Our target is a zeta toxin domain-containing protein from Campylobacterales.

Here is the target sequence: MIMDSNFANIEVAVLNIKRLLKKSYKIEVFYLYDYPELCYEYATRREVVTHRKVPKDVFSRSNINFYKTVLEIKELFEKEKEVELTFFDKRNGNVYNNIEIDVLKSLIGENFDI

And here is our starting minibinder: QEEEEEFASFKDVESLFRALTSELGFELISVDEENSGPGTYIFKSKKSKRVIIIYSNQDFSDELADADFDLLNQ

Predicted starting complex, target first:
């Protein structure tokens, strides 16, 4: 099933997480991250198959938005033990269960320019 | 077993998604892929009250075309 207004929108994400928590769900947020340049290269190779072009600035902004959304979710639900964030750092293969926000920021920084 | 060990060995998004559906009892219930790049995916466990929300800036490999993606909804 595919939803039109989904978790890329922070307001929708927060609302759905709250609904799931009321139903006693455990919510695990996974953030999968690799070098932005590498991810953009893969996306451009797929243009032949997908028939979609992705401008560099749009791709970079999407990466920034994902990062900020993940941070906001963790901040909003920091006191909820049933909401956990796992960071998959594909750059080195490390996985950080229930990562702290400050640790995540230190690992990624703030530069998502391609 | 620790969830950390459960997921630590995956090399790419494809391997993680296959493990979630084929071995860990999750089903894919939502997909949003903006601009053929970053994507948001939601998996819900068939076995327990667990939901996984994935934000990924890593695309599927070339081997995971739309057809392979559809197979994750088995």
């Amino acid at each position: 099933m595919i939803m039109d207004s989904n978790f890329a929108n922070i307001e929708v994400a927060v609302l759905n997480i709250k609904r799931l928590l009321k139903k006693s769900y455990k919510i695990e947020v996974f953030y999968l991250y690799d070098y932005p340049e590498l991810c953009y290269e893969y996306a451009t190779r797929r243009e032949v198959v997908t028939h979609r072009k992705v401008p560099k600035d749009v791709f970079s902004r999407s990466n920034i938005n994902f990062y900020k959304t993940v941070l906001e979710i963790k901040e909003l639900f920091e006191k909820e033990k049933e909401v956990e964030l796992t960071f998959f750092d594909k750059r080195n293969g490390n996985v950080y269960n229930n990562i702290e926000i400050d640790v995540l920021k230190s690992l990624i920084g703030e530069n998502f320019d391609i | 077993q620790e969830e950390e060990e459960e997921f630590a060995s995956f090399k790419d998004v494809e391997s993680l998604f296959r493990a979630l559906t084929s071995e860990l009892g999750f089903e894919l219930i939502s997909v949003d892929e903006e601009n053929s790049g970053p994507g948001t995916y939601i998996f819900k466990s068939k076995k327990s009250k667990r939901v996984i929300i994935i934000y990924s800036n890593q695309d599927f490999s070339d081997e995971l075309a739309d057809a392979d993606f559809d197979l994750l909804n088995q």

Every structure and outcome that follows is computed, with nothing measured by experiment.

## Candidate 1: V31S and D32G

We begin with V31S and D32G, and predicted affinity holds level with the start. Both sit in the binder's first strand. Position 31 has no steady target contact before or after, and D32 only grazes target N6, so there is probably little to lose. The start remains our working design.

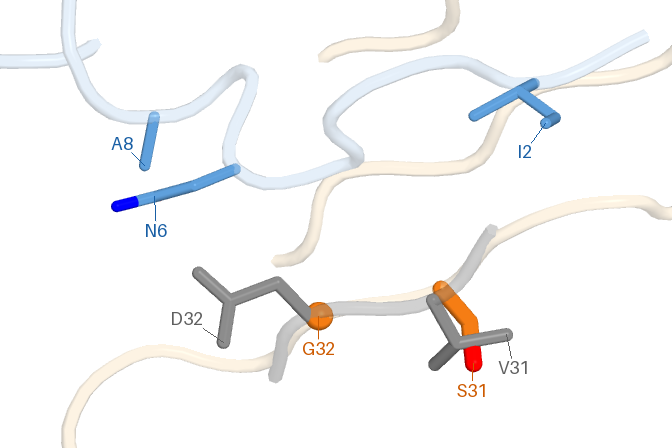
V31S and D32G are shown with target I2, N6 and A8, with old side chains in gray, new ones in orange and target residues in blue. Here and below, any dashes link polar atoms that lie close in one sampled model; the text follows the consensus of the predictions, so the two can differ.

## Candidate 2: I54E

The binder bearing I54E is predicted to engage the target less tightly than the working design. We are now in the binder's third strand, which pairs backbone to backbone with a target strand. Isoleucine rests on target F30 and L32, and so does glutamate, which presumably pays for bringing a charge against those hydrophobic side chains. We keep isoleucine.

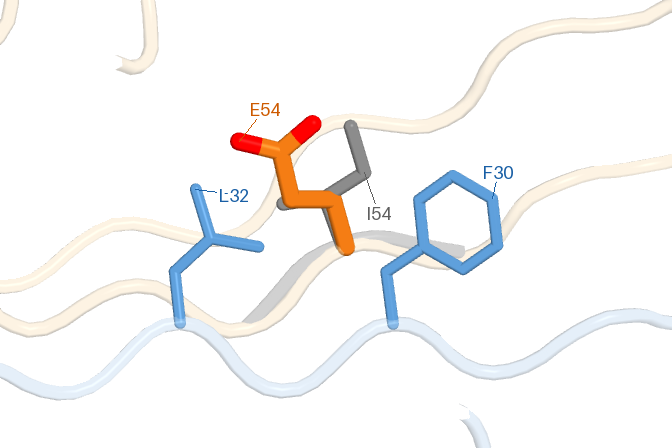
I54E is shown with target F30 and L32.

## Candidate 3: I53F and D59E

With I53F and D59E, modelled binding is on par with the working design. In the third strand, phenylalanine keeps the backbone pairing and the packing against target F7 and I27, trading target I17 for L20. At loop position 59, a contact with target R46 becomes a salt bridge. The target seems to accommodate the larger ring, but we adopt neither change.

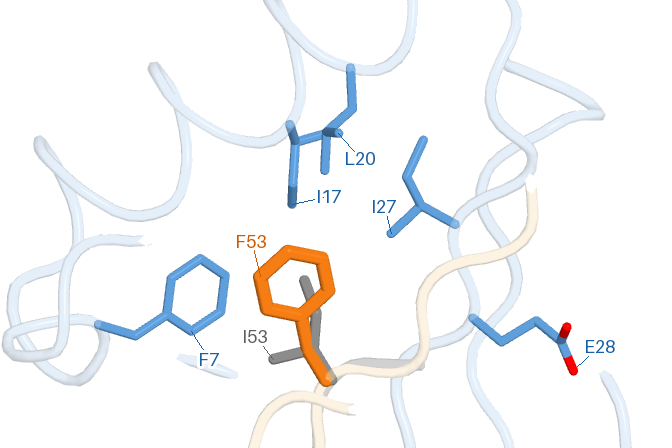
I53F is shown among target F7, I17, L20, I27 and E28.

## Candidate 4: K11N

The K11N variant's affinity is estimated to be close to the working design's. This loop residue hydrogen-bonds to target K90 through its backbone, and asparagine does the same, which may be why the side chain matters little. Lysine stays.

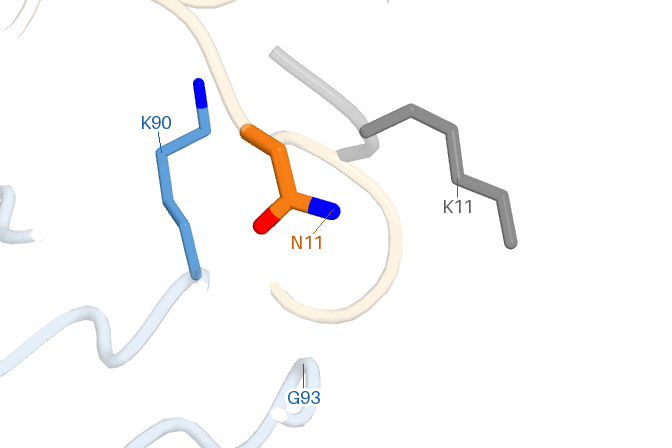
K11N is shown with target K90 and G93.

## Candidate 5: V13Q and I52K

Next come V13Q and I52K, and predicted affinity falls below the working design's. Glutamine in the first helix leans on target L32, which valine only brushed. Lysine in the third strand keeps isoleucine's contacts with target E28 and F30 and adds a salt bridge to E28. Placing polar groups against hydrophobic ones may cost more than that bridge returns, though we cannot separate the changes. Both are dropped.

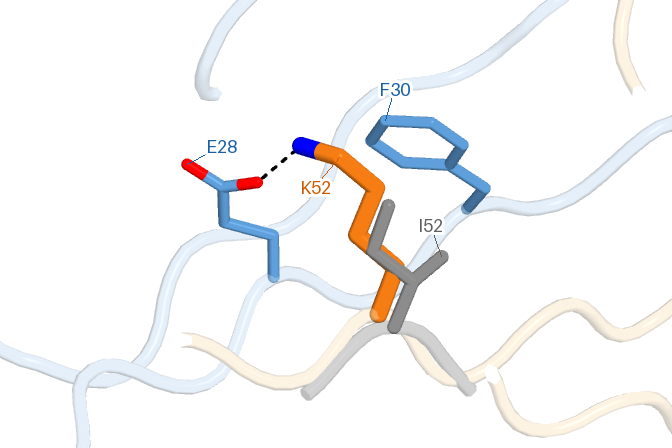
I52K is shown with target E28 and F30.

## Candidate 6: I52V

The binder bearing I52V is expected to hold the target about as tightly as the working design. The shorter valine no longer reaches target E28 but still lies against F30, suggesting that the hydrophobic contact is the more useful one. We stay with isoleucine.

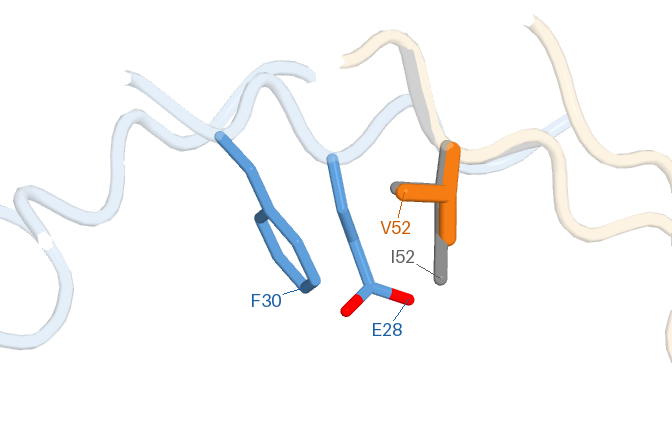
I52V is shown beside target E28 and F30.

## Candidate 7: F60L

Now take F60L: modelled binding is tighter than the working design's. The backbone hydrogen bond from this loop position to target R46 disappears, and leucine only skims target L32 and K90, which hardly explains the gain.

But look elsewhere on the binder. F10 now packs against target G93 and forms a backbone hydrogen bond with it, and binder L16 reaches target F88, while binder S61 and D62 let go of target R46. The benefit may come from this resettling. We carry F60L forward.

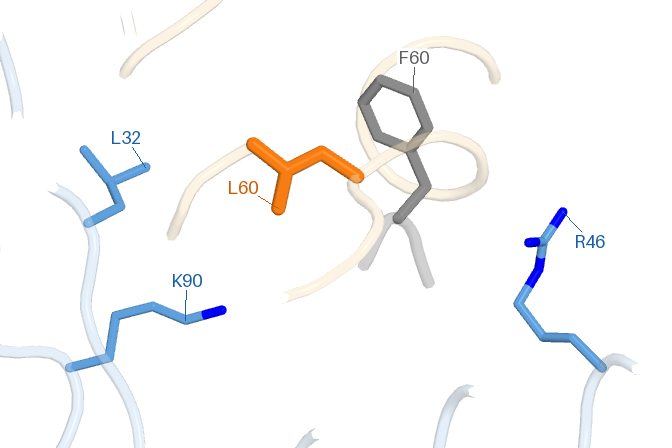
F60L is shown with target L32, R46 and K90.

## Candidate 8: I53L and L60Q

For I53L with L60Q, affinity is estimated to be lower than that of our new working design. Leucine at 53 keeps the strand pairing and the contacts with target F7, I17 and I27. Glutamine at 60 makes no steady contact, and the recent gains at target G93 and F88 vanish. That casts suspicion on L60Q, although leucine's different branching at 53 could matter too. We keep neither.

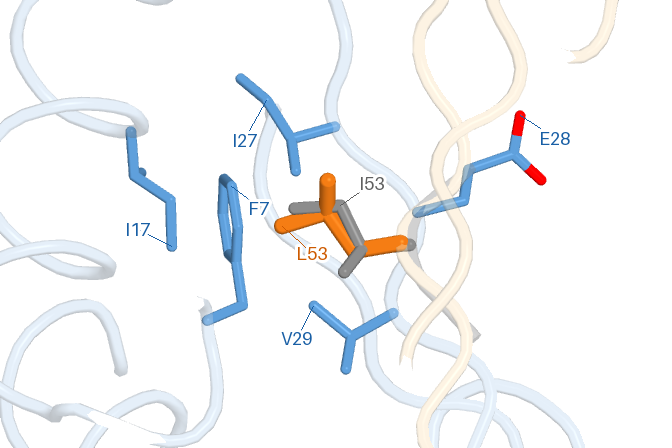
I53L is shown among target F7, I17, I27, E28 and V29.

## Candidate 9: P38K and K44G

With P38K and K44G, the working design's predicted affinity is retained. Lysine at loop position 38 keeps proline's packing against target S62 and F66 and adds hydrogen bonds to target S62 and N63. Glycine in the second strand gives up both packing and hydrogen bonding with target Y25. Gain and loss may cancel, or both may be minor. The working design stands.

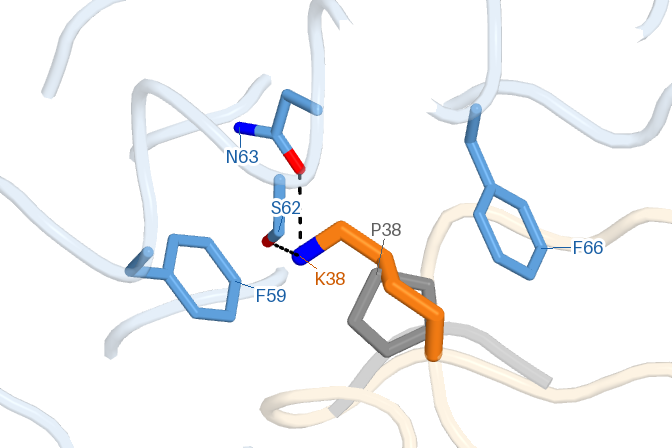
P38K is shown with target F59, S62, N63 and F66.

## Candidate 10: Y55A

The binder bearing Y55A is predicted to engage the target about as tightly as the working design. This third-strand tyrosine touches target F7, V29, F66, T69, V70 and I73, and hydrogen-bonds to the backbone of target F7. Alanine retains only the packing against target F7 and F66, plus the backbone pairing with target F30 and L32.

Perhaps that pairing is what counts, but the contacts don't explain why losing so much costs so little. Tyrosine stays.

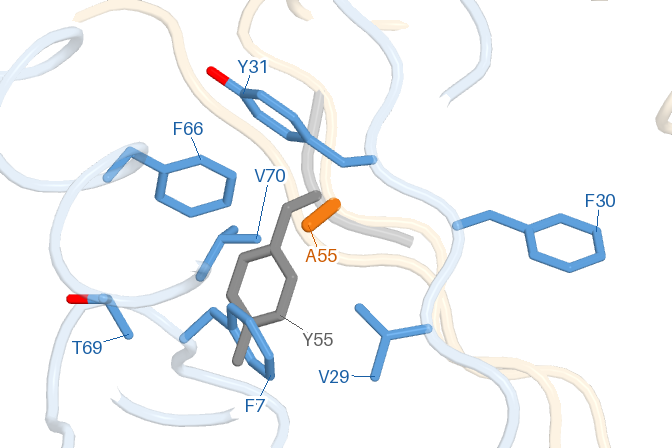
Y55A is shown among target F7, V29, F30, Y31, F66, T69 and V70.

## Candidate 11: F7N and I52V

Combine F7N with I52V, and modelled binding is looser than the working design's. The binder's own F7, in a loop, lies against target F30 and F88, whereas asparagine finds no steady partner. Valine at 52 again keeps target F30 and loses E28. Since I52V alone is tolerated, albeit in the earlier working design, the missing aromatic ring is the likelier cause. Both changes go.

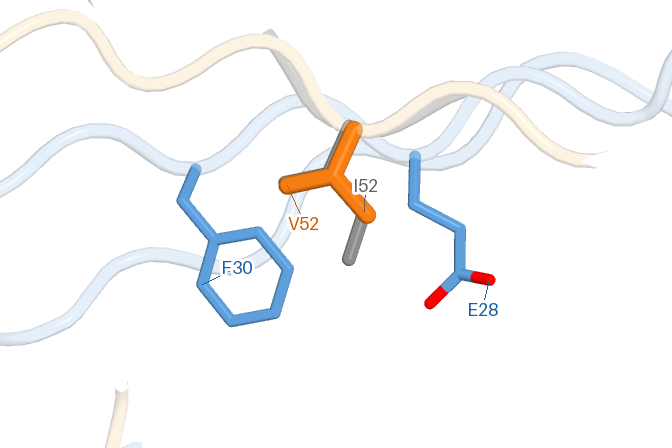
The I52V change is shown with target E28 and F30.

## Candidate 12: L16N

The L16N variant's affinity is estimated to be lower than the working design's. Leucine in the first helix contacts target F88, and the polar asparagine has no lasting contact. Binder F7 also comes away from target F30 and F88, and binder F10 loses its packing against target K90. So leucine seems to support a whole hydrophobic cluster, and we keep it.

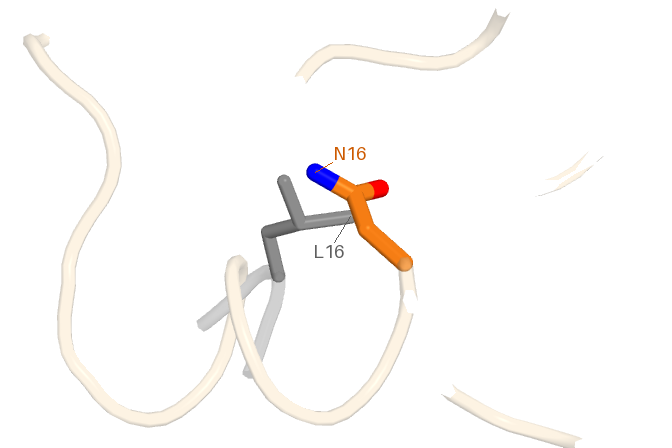
L16N is shown with the old binder laid onto the new pose, and no target residue near enough to draw.

## Candidate 13: G39A and L71Y

With G39A and L71Y, predicted affinity improves over the working design. Position 39, in the second strand, only grazes target F66 as glycine or alanine. Position 71, in the third helix, has no steady target contact either way.

The new contacts arise elsewhere: binder N35 and T40 settle against target F66, and the N35 backbone hydrogen-bonds to target S62. Alanine may stiffen this stretch, or tyrosine may act through the fold, so neither gets sole credit. Both join F60L in the working design.

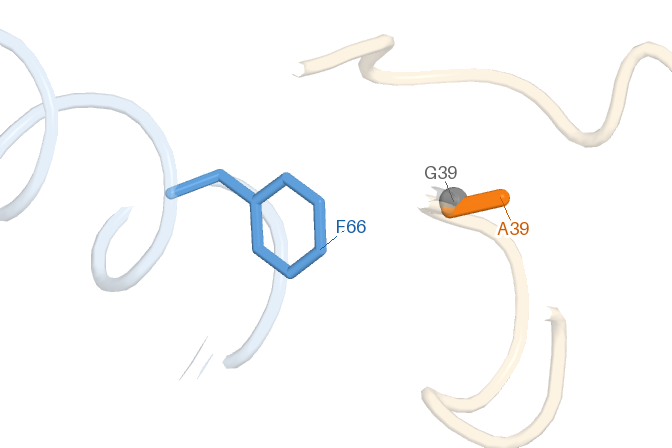
G39A is shown with target F66.

## Candidate 14: Q58V

The binder bearing Q58V is expected to hold the target less tightly than the working design. This loop glutamine lies against target C39 and Y42 and hydrogen-bonds to target K90. Valine instead touches target L32, Y33 and K90, with no side-chain group for that bond. Binder F10 also loses contacts around target F88, K90 and G93. Glutamine's reach and polar tip both appear useful, so it stays.

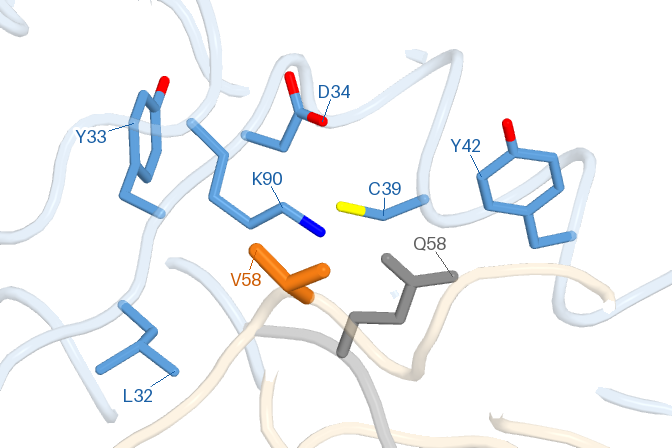
Q58V is shown with target L32, Y33, D34, C39, Y42 and K90.

## Candidate 15: G37F and P38N

With G37F and P38N, modelled binding is looser than the working design's. Where the loop glycine brushed target F59, phenylalanine packs against target V54, F59 and S62. Asparagine exchanges proline's packing on target F59 and S62 for hydrogen bonds to S62 and N63, while still touching F66.

Meanwhile, binder N35 and T40 lose their newly gained contacts. The loop may depend on the backbone shapes that glycine and proline favor, and we leave it unchanged.

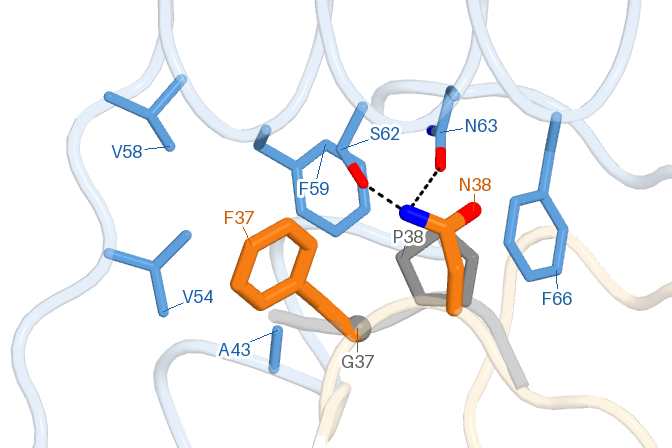
G37F and P38N are shown with target A43, V54, V58, F59, S62, N63 and F66.

## Candidate 16: L16F and G37F

For L16F with G37F, affinity is estimated to be lower than the working design's. Phenylalanine at 16 adds target F30 to leucine's partners, L32 and F88. At 37, it reaches target A43, V54 and F59, and its backbone hydrogen-bonds to target S62. Yet binder N35 again loses target S62 and F66.

G37F is the common suspect, but it is never tested alone, and extra bulk at 16 may also hurt. We take neither.

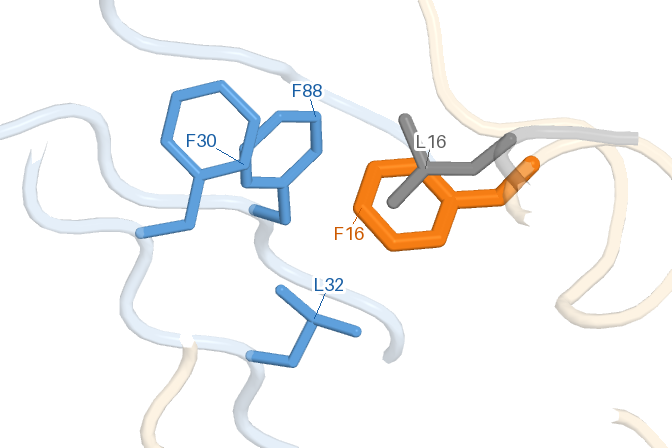
L16F is shown with target F30, L32 and F88.

## Candidate 17: S36E

With S36E, predicted affinity stays level with the working design. This loop serine lightly touches target V54, V58 and F59, while glutamate rests against V58. Its charged tip can plausibly stay in water, costing and adding little. We keep serine.

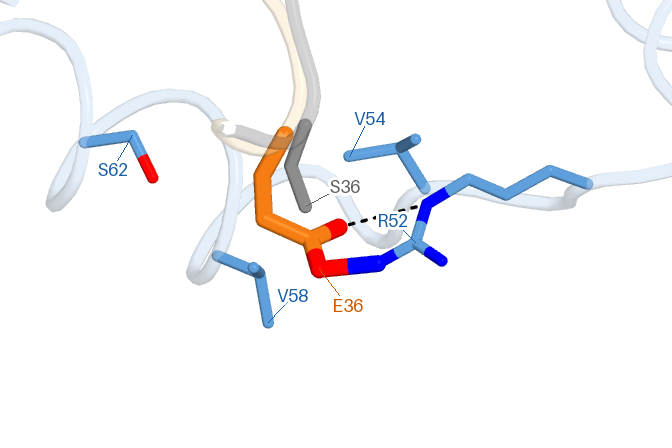
S36E is shown with target R52, V54, V58 and S62.

## The design and its lessons

Our best design carries G39A, F60L and L71Y. It is predicted to bind more tightly than the start, and its interface is modelled with confidence.

Here is its sequence: QEEEEEFASFKDVESLFRALTSELGFELISVDEENSGPATYIFKSKKSKRVIIIYSNQDLSDELADADFDYLNQ

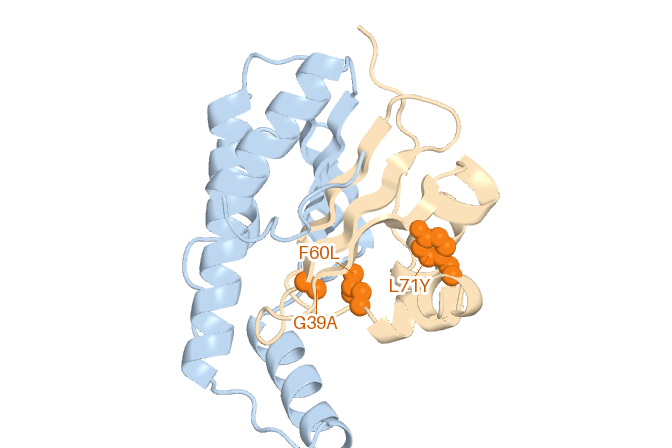
The whole final complex is shown with the target in pale blue, the binder in pale orange and the side chains changed from the start as orange spheres.

So what does this target want? The predictions favor a binder strand, roughly positions 49 to 57, paired with the target backbone from K26 to L32. Along it, they favor hydrophobic side chains at 52, 53 and 54, with some latitude in size at 52 and 53. Position 55 tolerates alanine.

They also favor a hydrophobic cluster over target F30, L32 and F88, built from binder F7, F10 and L16, with glutamine at binder 58 reaching target K90. Leucine at binder 60, and the pair A39 and Y71, seem to help indirectly, by seating other residues against target G93, F88 and F66.

The predictions argue against a negative charge at binder 54, asparagine at 16 and valine at 58. Less certainly, because the changes come in pairs, they discourage polar replacements at 7, 13, 52 and 60, and a bulky ring at 37. Throughout, an added contact or salt bridge is no promise of tighter predicted binding, so judge each change by what happens across the whole interface.